# Antibody Fv variants against MurU

The target is N-acetylmuramate alpha-1-phosphate uridylyltransferase (MurU) from Caulobacter vibrioides.

Target sequence: MSQAPKIAMVLAAGLGTRMRPLTNDRPKALVEVAGKALIDHMLDRLVAASVETAVVNVHYFADLVEAHLRAREAKGLAPRIVISDERVQALETGGGIKHALALLGEGPVFVANIDSIWIEHAGAAVDAVAAAWDPERMDVCLMLASTTESLGFHDTGDVFLSADGLVRFKDAGEIAPLVYVGVHICKPEITADGPDGPFSLLPLWKRLAADGRVCGVAPEGLWMHVGDPQAKLAAEARLAEA

Starting Fv, numbered sequentially along each chain: VH: EVQLVQSGAEVKKPGESLRISCKGSGYTFTEYHMHWVRQAPGQGLEWMGGINPESGGTAYNQKFKGRVTISADKSISTAYLQWSSLKASDTAMYYCARDWGDREYFDYWGQGTLVTVSS VL: AIQLTQSPSSLSASVGDRVTITCSATSHVQYMHWYLQKPGQSPQLLIYDASNRATGVPDRFSGSGSGTDFTLKISRVEAEDVGVYYCQQYKNYPLTFGQGTKVEIK

This is the structural model for those sequences.
């Protein structure tokens, strides 16, 4: 199929306030689950999918994030790290991608949150997203999970998926079977017309979905959103059982 | 500047029909959901339901399902709340509120429409 | 439906006081939001997703919490902060609000 992206945008700029007190003295990206930092869980998944460069945005405790990533590089661990500096202002997901456009270069990229952890039941989930990527058919490809195979996400889901892999975002008050789990491929230039400050991707995704340009896949597994201290403990318990 | 402008106050009798409106401006109307929130006199806020103006898809709080109809006309950027037969217990302030994205919070509210239903 | 209980139901404060309002849910919720309804006005968003201030909201307002227990704080209350404060959850439908906390300034 299409060639898998070699570059990922890794979203590490959040304040992590729901993780307090664990984030009183560190960024959420450095909170540990089962002895490993959240950002390292995600970077390892991206490296397994042959990602060569991670562009990591930073804001809250940015110096600690940078030091951690440089220490990871010093151990000889992939990927190569490029910092997108948001110390002045947090930009949200859309603003962060737009701010990093020059660093992301030409072509599609992975975009990954740092607070999703998962257990794979059949093959590599990141590879499944890359296998579905077709720039002629789509501008965005979402990694999705069933609400019944996910923990720490809301119960009502986000999207429906057609037999052809097209995404429809749920209507107001609707219950959908699938949730977005924090990893996608996109053409990063879709953010270019957005404002220079903070903005969310969701309105842009809804417009693109209305044009049939948003697709998704739901690989088999158990997805865990590590959004608060209770969710961290639940994720550790599930990883211990695996 | 985002604005939600609602239709004016209404005084009605039980059994009468009513449609109130909420016109959105300063943004792309079809990119956001619109919700209706009720506030009975001296009481708190209750979510009634919402609509996606792009698709016309609606959902209702079960408490109000069958009592009201939510609709929208995207050609004029307007959402509606409608009763076919009002009751005295429908006396309340009614707000429209815009849904700001993926976390179901209301970033802009209309000024409210007071509906008084009395004999 | 997830019920939200705010505490206190009402309070009276002097200008410059620190005000703390709590919101407790009957089960774990994903998102909690806060609104202020000033006298004679429609509600306005203060805080979304537990801690993010809405545009134009002064930094004396802060939110915190997760799971079932959430807090709104006003570090130094001002006369304009009078009104009723509401929390609102999203984990499932229906969307629900707390019963409100009335703040008066003496």

All structures and binding outcomes here are computed predictions, not measurements.

## 1. Light-chain N92T

Light-chain N92, in CDR-L3, only grazes target D155 and T156. The thing to know about N92T is that it leaves the predicted interaction with the target about the same, so the parent sequence stays.

Threonine brushes the same two residues. Exchanging an amide for a branched alcohol seems to matter little at so light a contact.

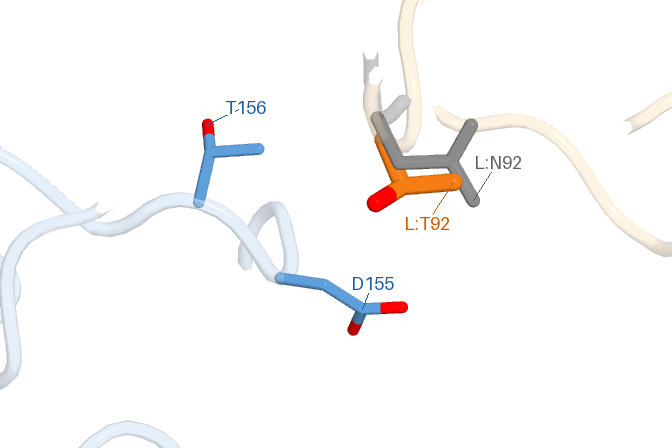
Light-chain N92T beside target D155 and T156, with the old side chain in gray, the new one in orange and target residues in blue. These views use one predicted model apiece and draw its polar contacts as dashes; a bond that most other predictions lack is treated as absent in the text.

## 2. Light-chain N92A

This variant trims the same asparagine, at the edge of target D155 and T156, to a methyl group. All told, it is predicted to bind much as the parent sequence does, and is not kept.

Alanine makes no lasting contact. Light-chain Y90 loses hydrogen bonds to target T156 and K170, while heavy-chain E31, H33 and E54 gain contacts with target R207, K170 and A210, respectively. These changes may offset each other, and the amide appears dispensable.

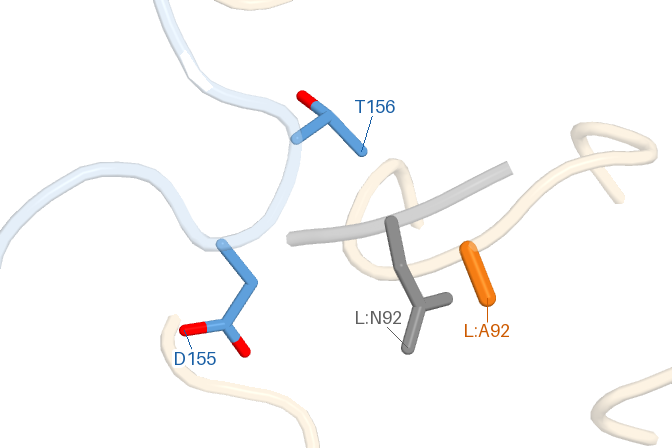
Light-chain N92A with target D155 and T156.

## 3. Heavy-chain D102I

Heavy-chain D102, in CDR-H3, rests against target L202. Relative to the parent sequence, D102I makes the Fv a roughly equivalent binder in the model, and aspartate stays.

Isoleucine also lies against L202, joined by heavy-chain W100. A hydrophobic partner ought to suit leucine, but neither this pairing nor the contacts added elsewhere bring a clear benefit.

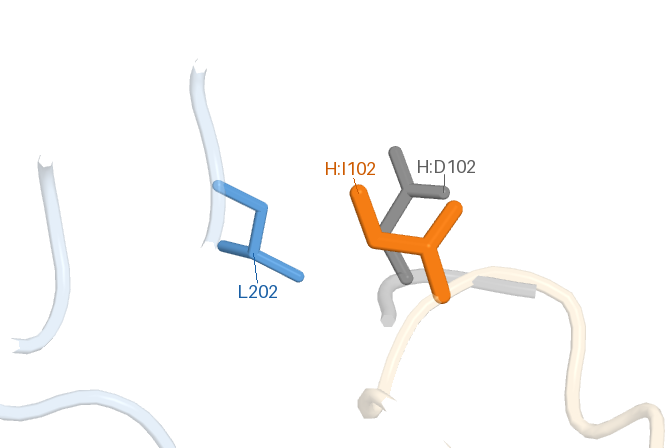
Heavy-chain D102I with target L202.

## 4. Light-chain N92S

Serine replaces light-chain N92 at its glancing contact with target D155 and T156. The computed outcome for engagement of the target is an improvement, and N92S enters the parent sequence.

Serine itself still only skims those residues. Elsewhere, heavy-chain W47 meets target G173, and light-chain Q30 hydrogen-bonds to the backbone of target H154. Since threonine and alanine give no gain, a small, unbranched polar side chain may help the loop settle, making the benefit indirect.

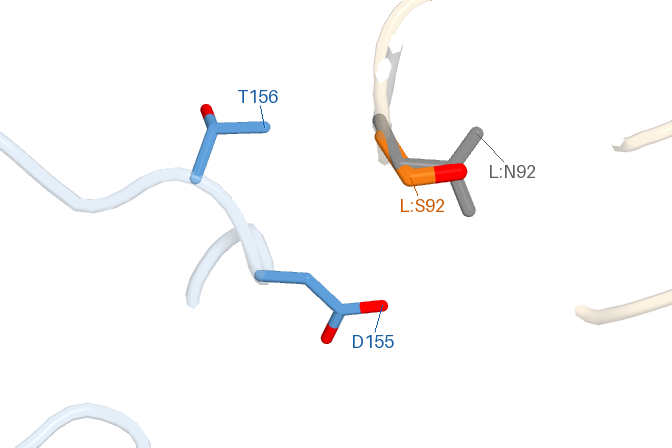
Light-chain N92S with target D155 and T156.

## 5. Heavy-chain I51P

Heavy-chain I51, in CDR-H2, has only marginal contact with target A172. After I51P, the Fv is expected to hold the target far more loosely than the parent sequence does, and the substitution is dropped.

The model cannot place this variant reliably. Proline restricts the backbone and removes its amide hydrogen, which may distort the segment that presents heavy-chain N52 and S55 to target D171.

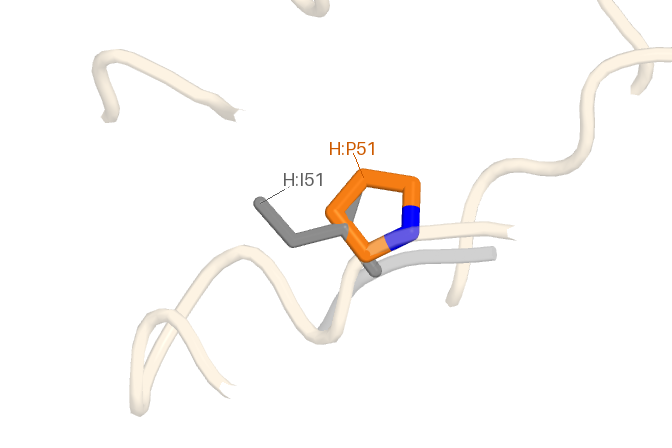
Heavy-chain I51P, with the parent Fv overlaid on the new pose and no target residue near enough to draw.

## 6. Light-chain K91M

Light-chain K91, in CDR-L3, lies against target D155, forming a salt bridge and a backbone-to-backbone hydrogen bond with it. It also hydrogen-bonds to the backbone of target F153. The thing to know about K91M is that it greatly weakens the predicted interaction, so the parent sequence stands.

No dependable binding geometry emerges. Methionine has much of lysine's length but cannot donate a side-chain hydrogen bond, which probably makes it a poor match for this polar loop.

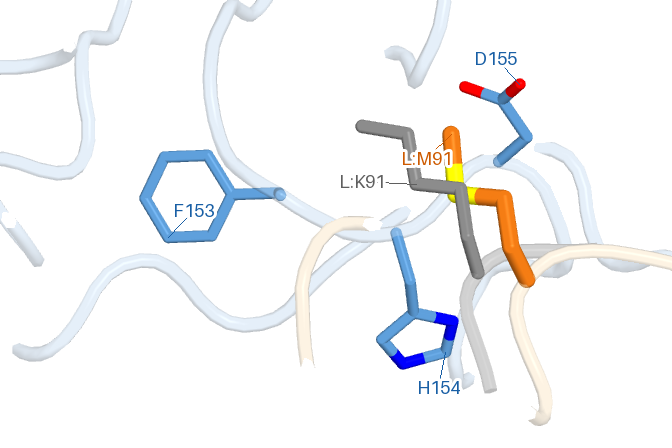
Light-chain K91M with target F153, H154 and D155.

## 7. Light-chain K91E

This substitution reverses the charge of the lysine that bonds to target F153 and D155. All told, the K91E variant is predicted to bind more weakly, and is set aside.

Glutamate loses those bonds and puts a negative charge near D155, so repulsion is a likely cause. Light-chain Y93 also loses its hydrogen bond to target K170, and new contacts with target R18, P203 and K206 apparently fail to compensate.

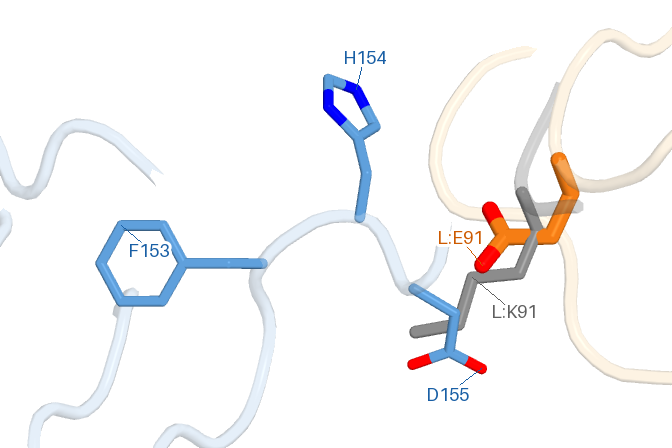
Light-chain K91E with target F153, H154 and D155.

## 8. Light-chain Y93L

Light-chain Y93, in CDR-L3, spreads across target T156, G173, E174 and I175 and hydrogen-bonds to K170. Relative to the parent sequence, Y93L makes the Fv a poorer predicted binder, so tyrosine stays.

Leucine reaches only G173 and I175. The Fv shifts, and light-chain Q30 and S51 lose hydrogen bonds to the target. The broad ring and its hydroxyl probably help fix the docking position in a way that leucine cannot.

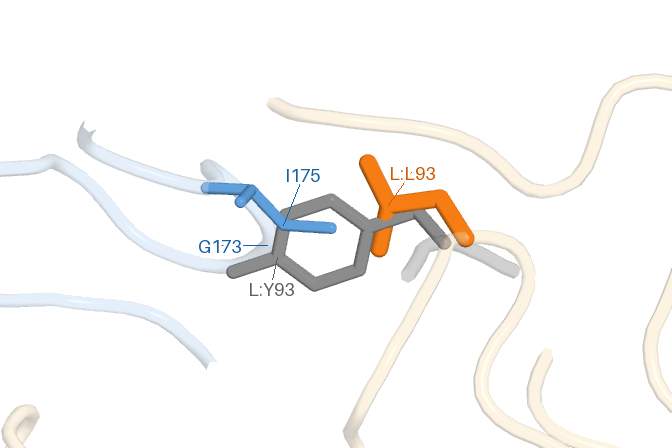
Light-chain Y93L with target G173 and I175, the parent Fv overlaid on the new pose.

## 9. Light-chain K91Q

A neutral amide replaces light-chain K91, the partner of target D155 and the F153 backbone. The modelled outcome for engagement of the target is an improvement, and K91Q is carried forward.

Glutamine keeps the packing and backbone bond with D155 and trades the salt bridge for a hydrogen bond. Taken with methionine and glutamate, this suggests that the site needs a hydrogen-bond donor more than a positive charge. Glutamine may beat lysine because it costs less to remove from water.

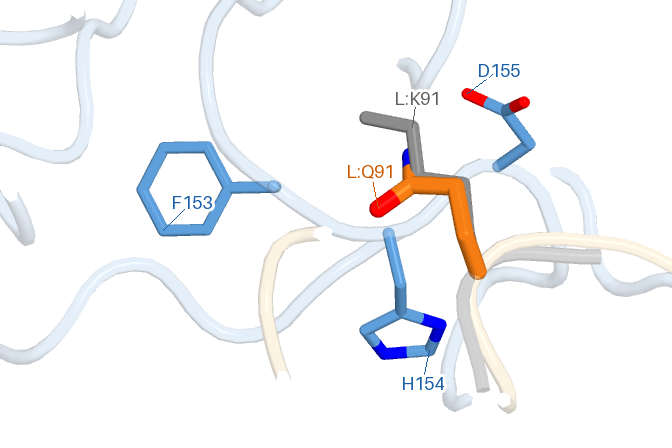
Light-chain K91Q with target F153, H154 and D155.

## 10. Heavy-chain A59N

Heavy-chain A59, in CDR-H2, sits against target G173. After A59N, the Fv is predicted to hold the target far more loosely than the parent sequence does, and the variant is discarded.

Its placement is too uncertain for contacts to be read. The larger side chain plausibly finds no room so close to the target backbone.

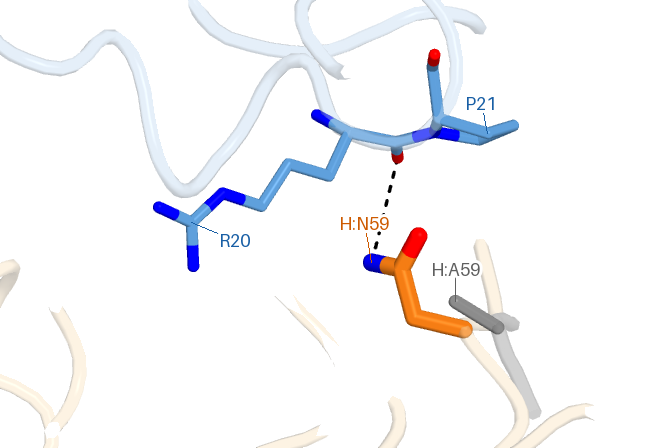
Heavy-chain A59N with target R20 and P21, the parent Fv overlaid on the new pose.

## 11. Heavy-chain A59S

Here a hydroxyl is added to the same alanine facing target G173. The thing to know about A59S is that it sharply weakens the computed interaction, so it is not adopted.

Serine still touches G173 and hydrogen-bonds to the backbone of target A172, G173 and E174, while light-chain H28 gains contact with target Q230. These contacts do not explain the loss. Even a hydroxyl may crowd the site at a cost its bonds cannot repay.

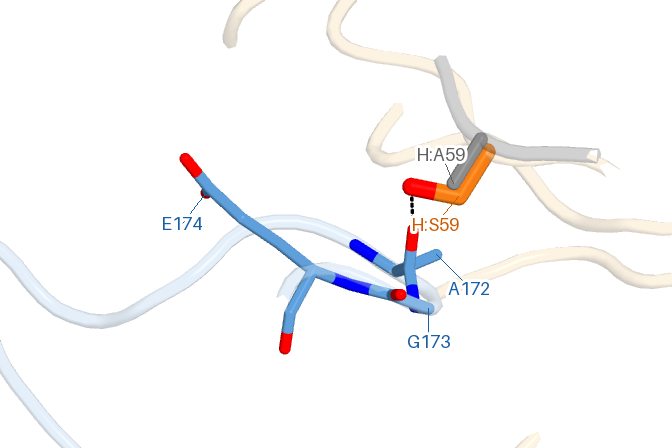
Heavy-chain A59S with target A172, G173 and E174.

## 12. Light-chain D49M

Light-chain D49, in CDR-L2, pairs with target R18 in the starting complex but has no stable contact in the current parent sequence. All told, the D49M variant is expected to bind about equally well, and is not retained.

Methionine just brushes R18. Heavy-chain G101 and E104 gain bonds to target K206 and K170, while hydrogen bonds to target R18, A172 and D228 disappear. The exchange seems to be roughly even.

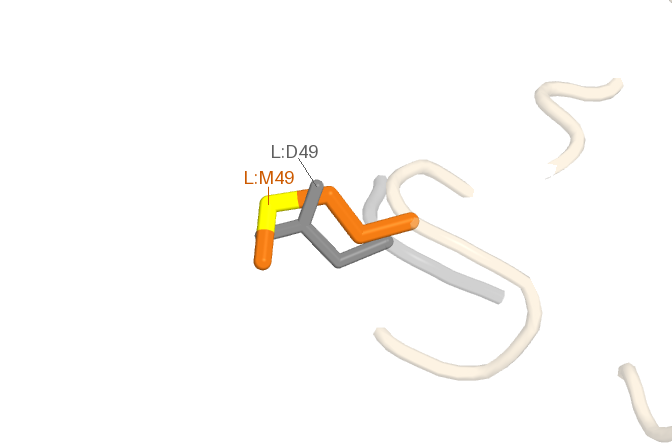
Light-chain D49M, with no target residue near enough to draw.

## 13. Heavy-chain A59G

This substitution removes the methyl group of heavy-chain A59, which abuts target G173. Relative to the parent sequence, A59G makes the Fv a far better predicted binder, and it is kept.

Glycine forms a backbone-to-backbone hydrogen bond with target A172, while heavy-chain H33 loses its own bond to that residue. Light-chain Y90 gains packing against target T156. Having no side chain probably lets the two backbones approach, which also fits the large losses with asparagine and serine.

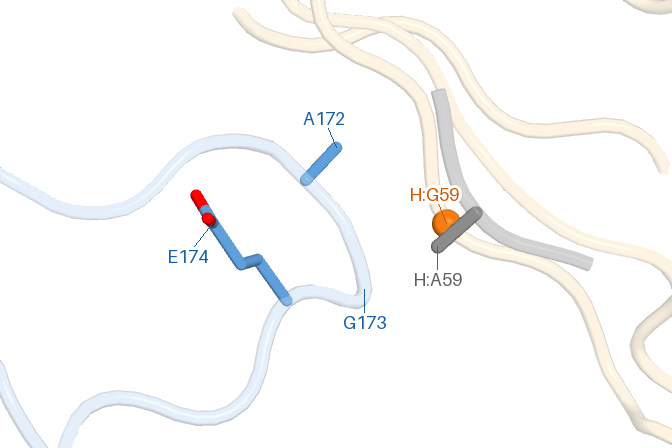
Heavy-chain A59G with target A172, G173 and E174.

## 14. Heavy-chain E104N and light-chain H28T

Heavy-chain E104, in CDR-H3, grazes target G173, and light-chain H28, in CDR-L1, hydrogen-bonds to target D228. The predicted outcome of E104N with H28T is a large loss of engagement, and neither is kept.

The Fv docks differently, with N104 against target P195 and T28 lacking a steady partner. Threonine may be too short to reach D228, and removing the heavy-chain charge may also matter. The two effects cannot be separated.

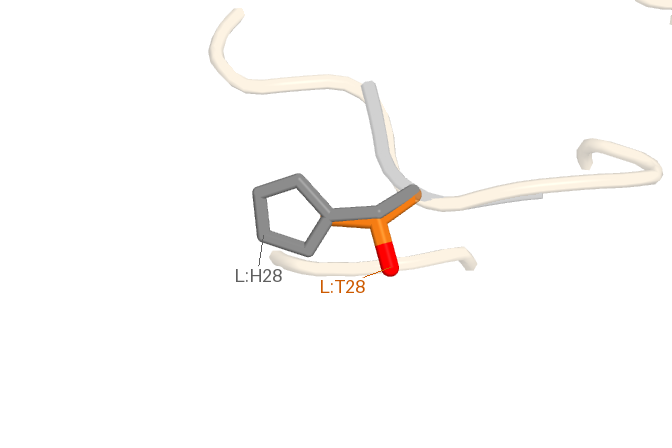
Light-chain H28T, with the parent Fv overlaid on the new pose and no target residue near enough to draw.

## 15. Heavy-chain H33Y and light-chain H28Y

Heavy-chain H33, in CDR-H1, lies against target D171 and A172, while light-chain H28 bonds to target D228. After both become tyrosine, the Fv is predicted to hold the target more tightly than the parent sequence does, and both are carried forward.

Heavy-chain Y33 keeps that packing and adds hydrogen bonds to target K206 and the K170 backbone. Light-chain Y28 preserves the bond to D228 and rests against both it and target G152. The longer aromatic side chains seem to add reach while retaining polar bonding, though neither can be credited alone.

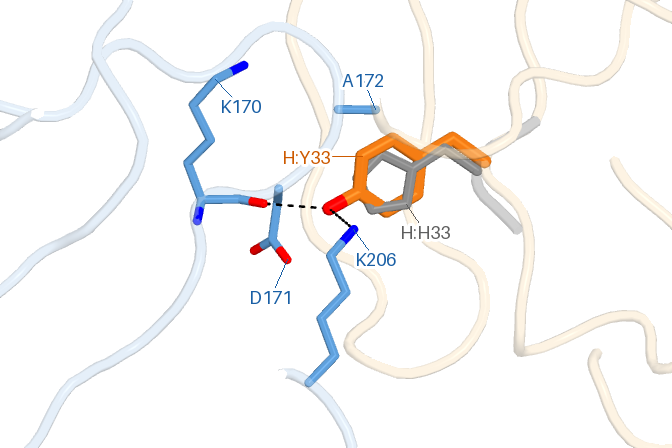
Heavy-chain H33Y with target K170, D171, A172 and K206.

## 16. Heavy-chain Y33L and T58W

Heavy-chain Y33 contacts target K170, D171, A172 and K206, and heavy-chain T58, in CDR-H2, skims A172. The thing to know about Y33L with T58W is that the pair greatly weakens the modelled interaction, so the parent sequence stands.

No trustworthy complex is obtained. Leucine cannot make tyrosine's side-chain hydrogen bonds, and tryptophan may obstruct the close approach at neighboring heavy-chain G59. Either or both could be responsible.

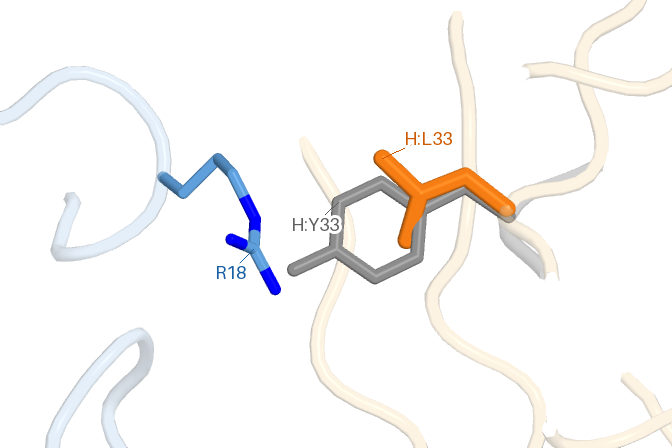
Heavy-chain Y33L with target R18, the parent Fv overlaid on the new pose.

## What the predictions favor

The best design combines heavy-chain H33Y and A59G with light-chain H28Y, K91Q and N92S. Its interface is modelled with confidence, and it is predicted to bind far better than the starting Fv.

Final Fv: VH: EVQLVQSGAEVKKPGESLRISCKGSGYTFTEYYMHWVRQAPGQGLEWMGGINPESGGTGYNQKFKGRVTISADKSISTAYLQWSSLKASDTAMYYCARDWGDREYFDYWGQGTLVTVSS VL: AIQLTQSPSSLSASVGDRVTITCSATSYVQYMHWYLQKPGQSPQLLIYDASNRATGVPDRFSGSGSGTDFTLKISRVEAEDVGVYYCQQYQSYPLTFGQGTKVEIK

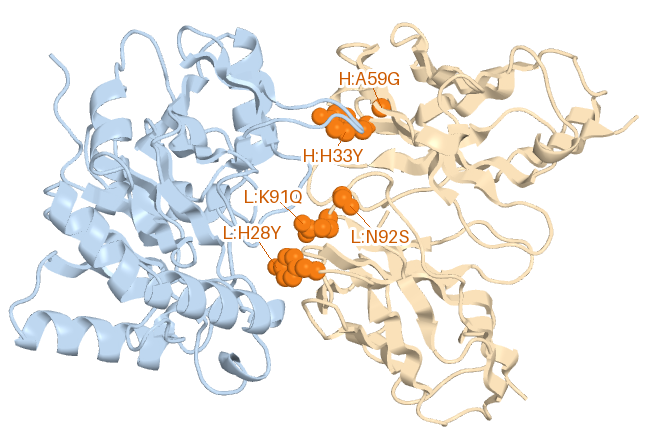
The final complex, with the target in pale blue, the Fv in pale orange and side chains that differ from the start as orange spheres.

Along the target loop from K170 to I175, the predictions favor close backbone approach surrounded by polar aromatics: glycine at heavy-chain 59 and tyrosine at light-chain 93 and heavy-chain 33. Heavy-chain N52 and S55 supply hydrogen bonds to target D171.

At the target loop from G152 to T156, they favor glutamine as a neutral donor at light-chain 91 and serine at 92, with light-chain Q30 and Y90 adding polar contacts. Tyrosine at light-chain 28 links this loop to target D228, although its benefit is seen only together with heavy-chain Y33. Hydrophobic replacements at heavy-chain 102 and light-chain 49 are tolerated without gain.

The predictions disfavor enlarging heavy-chain 59, even when hydrogen bonds are added. They also go against proline at heavy-chain 51, methionine or glutamate at light-chain 91, and leucine in place of the ring at light-chain 93.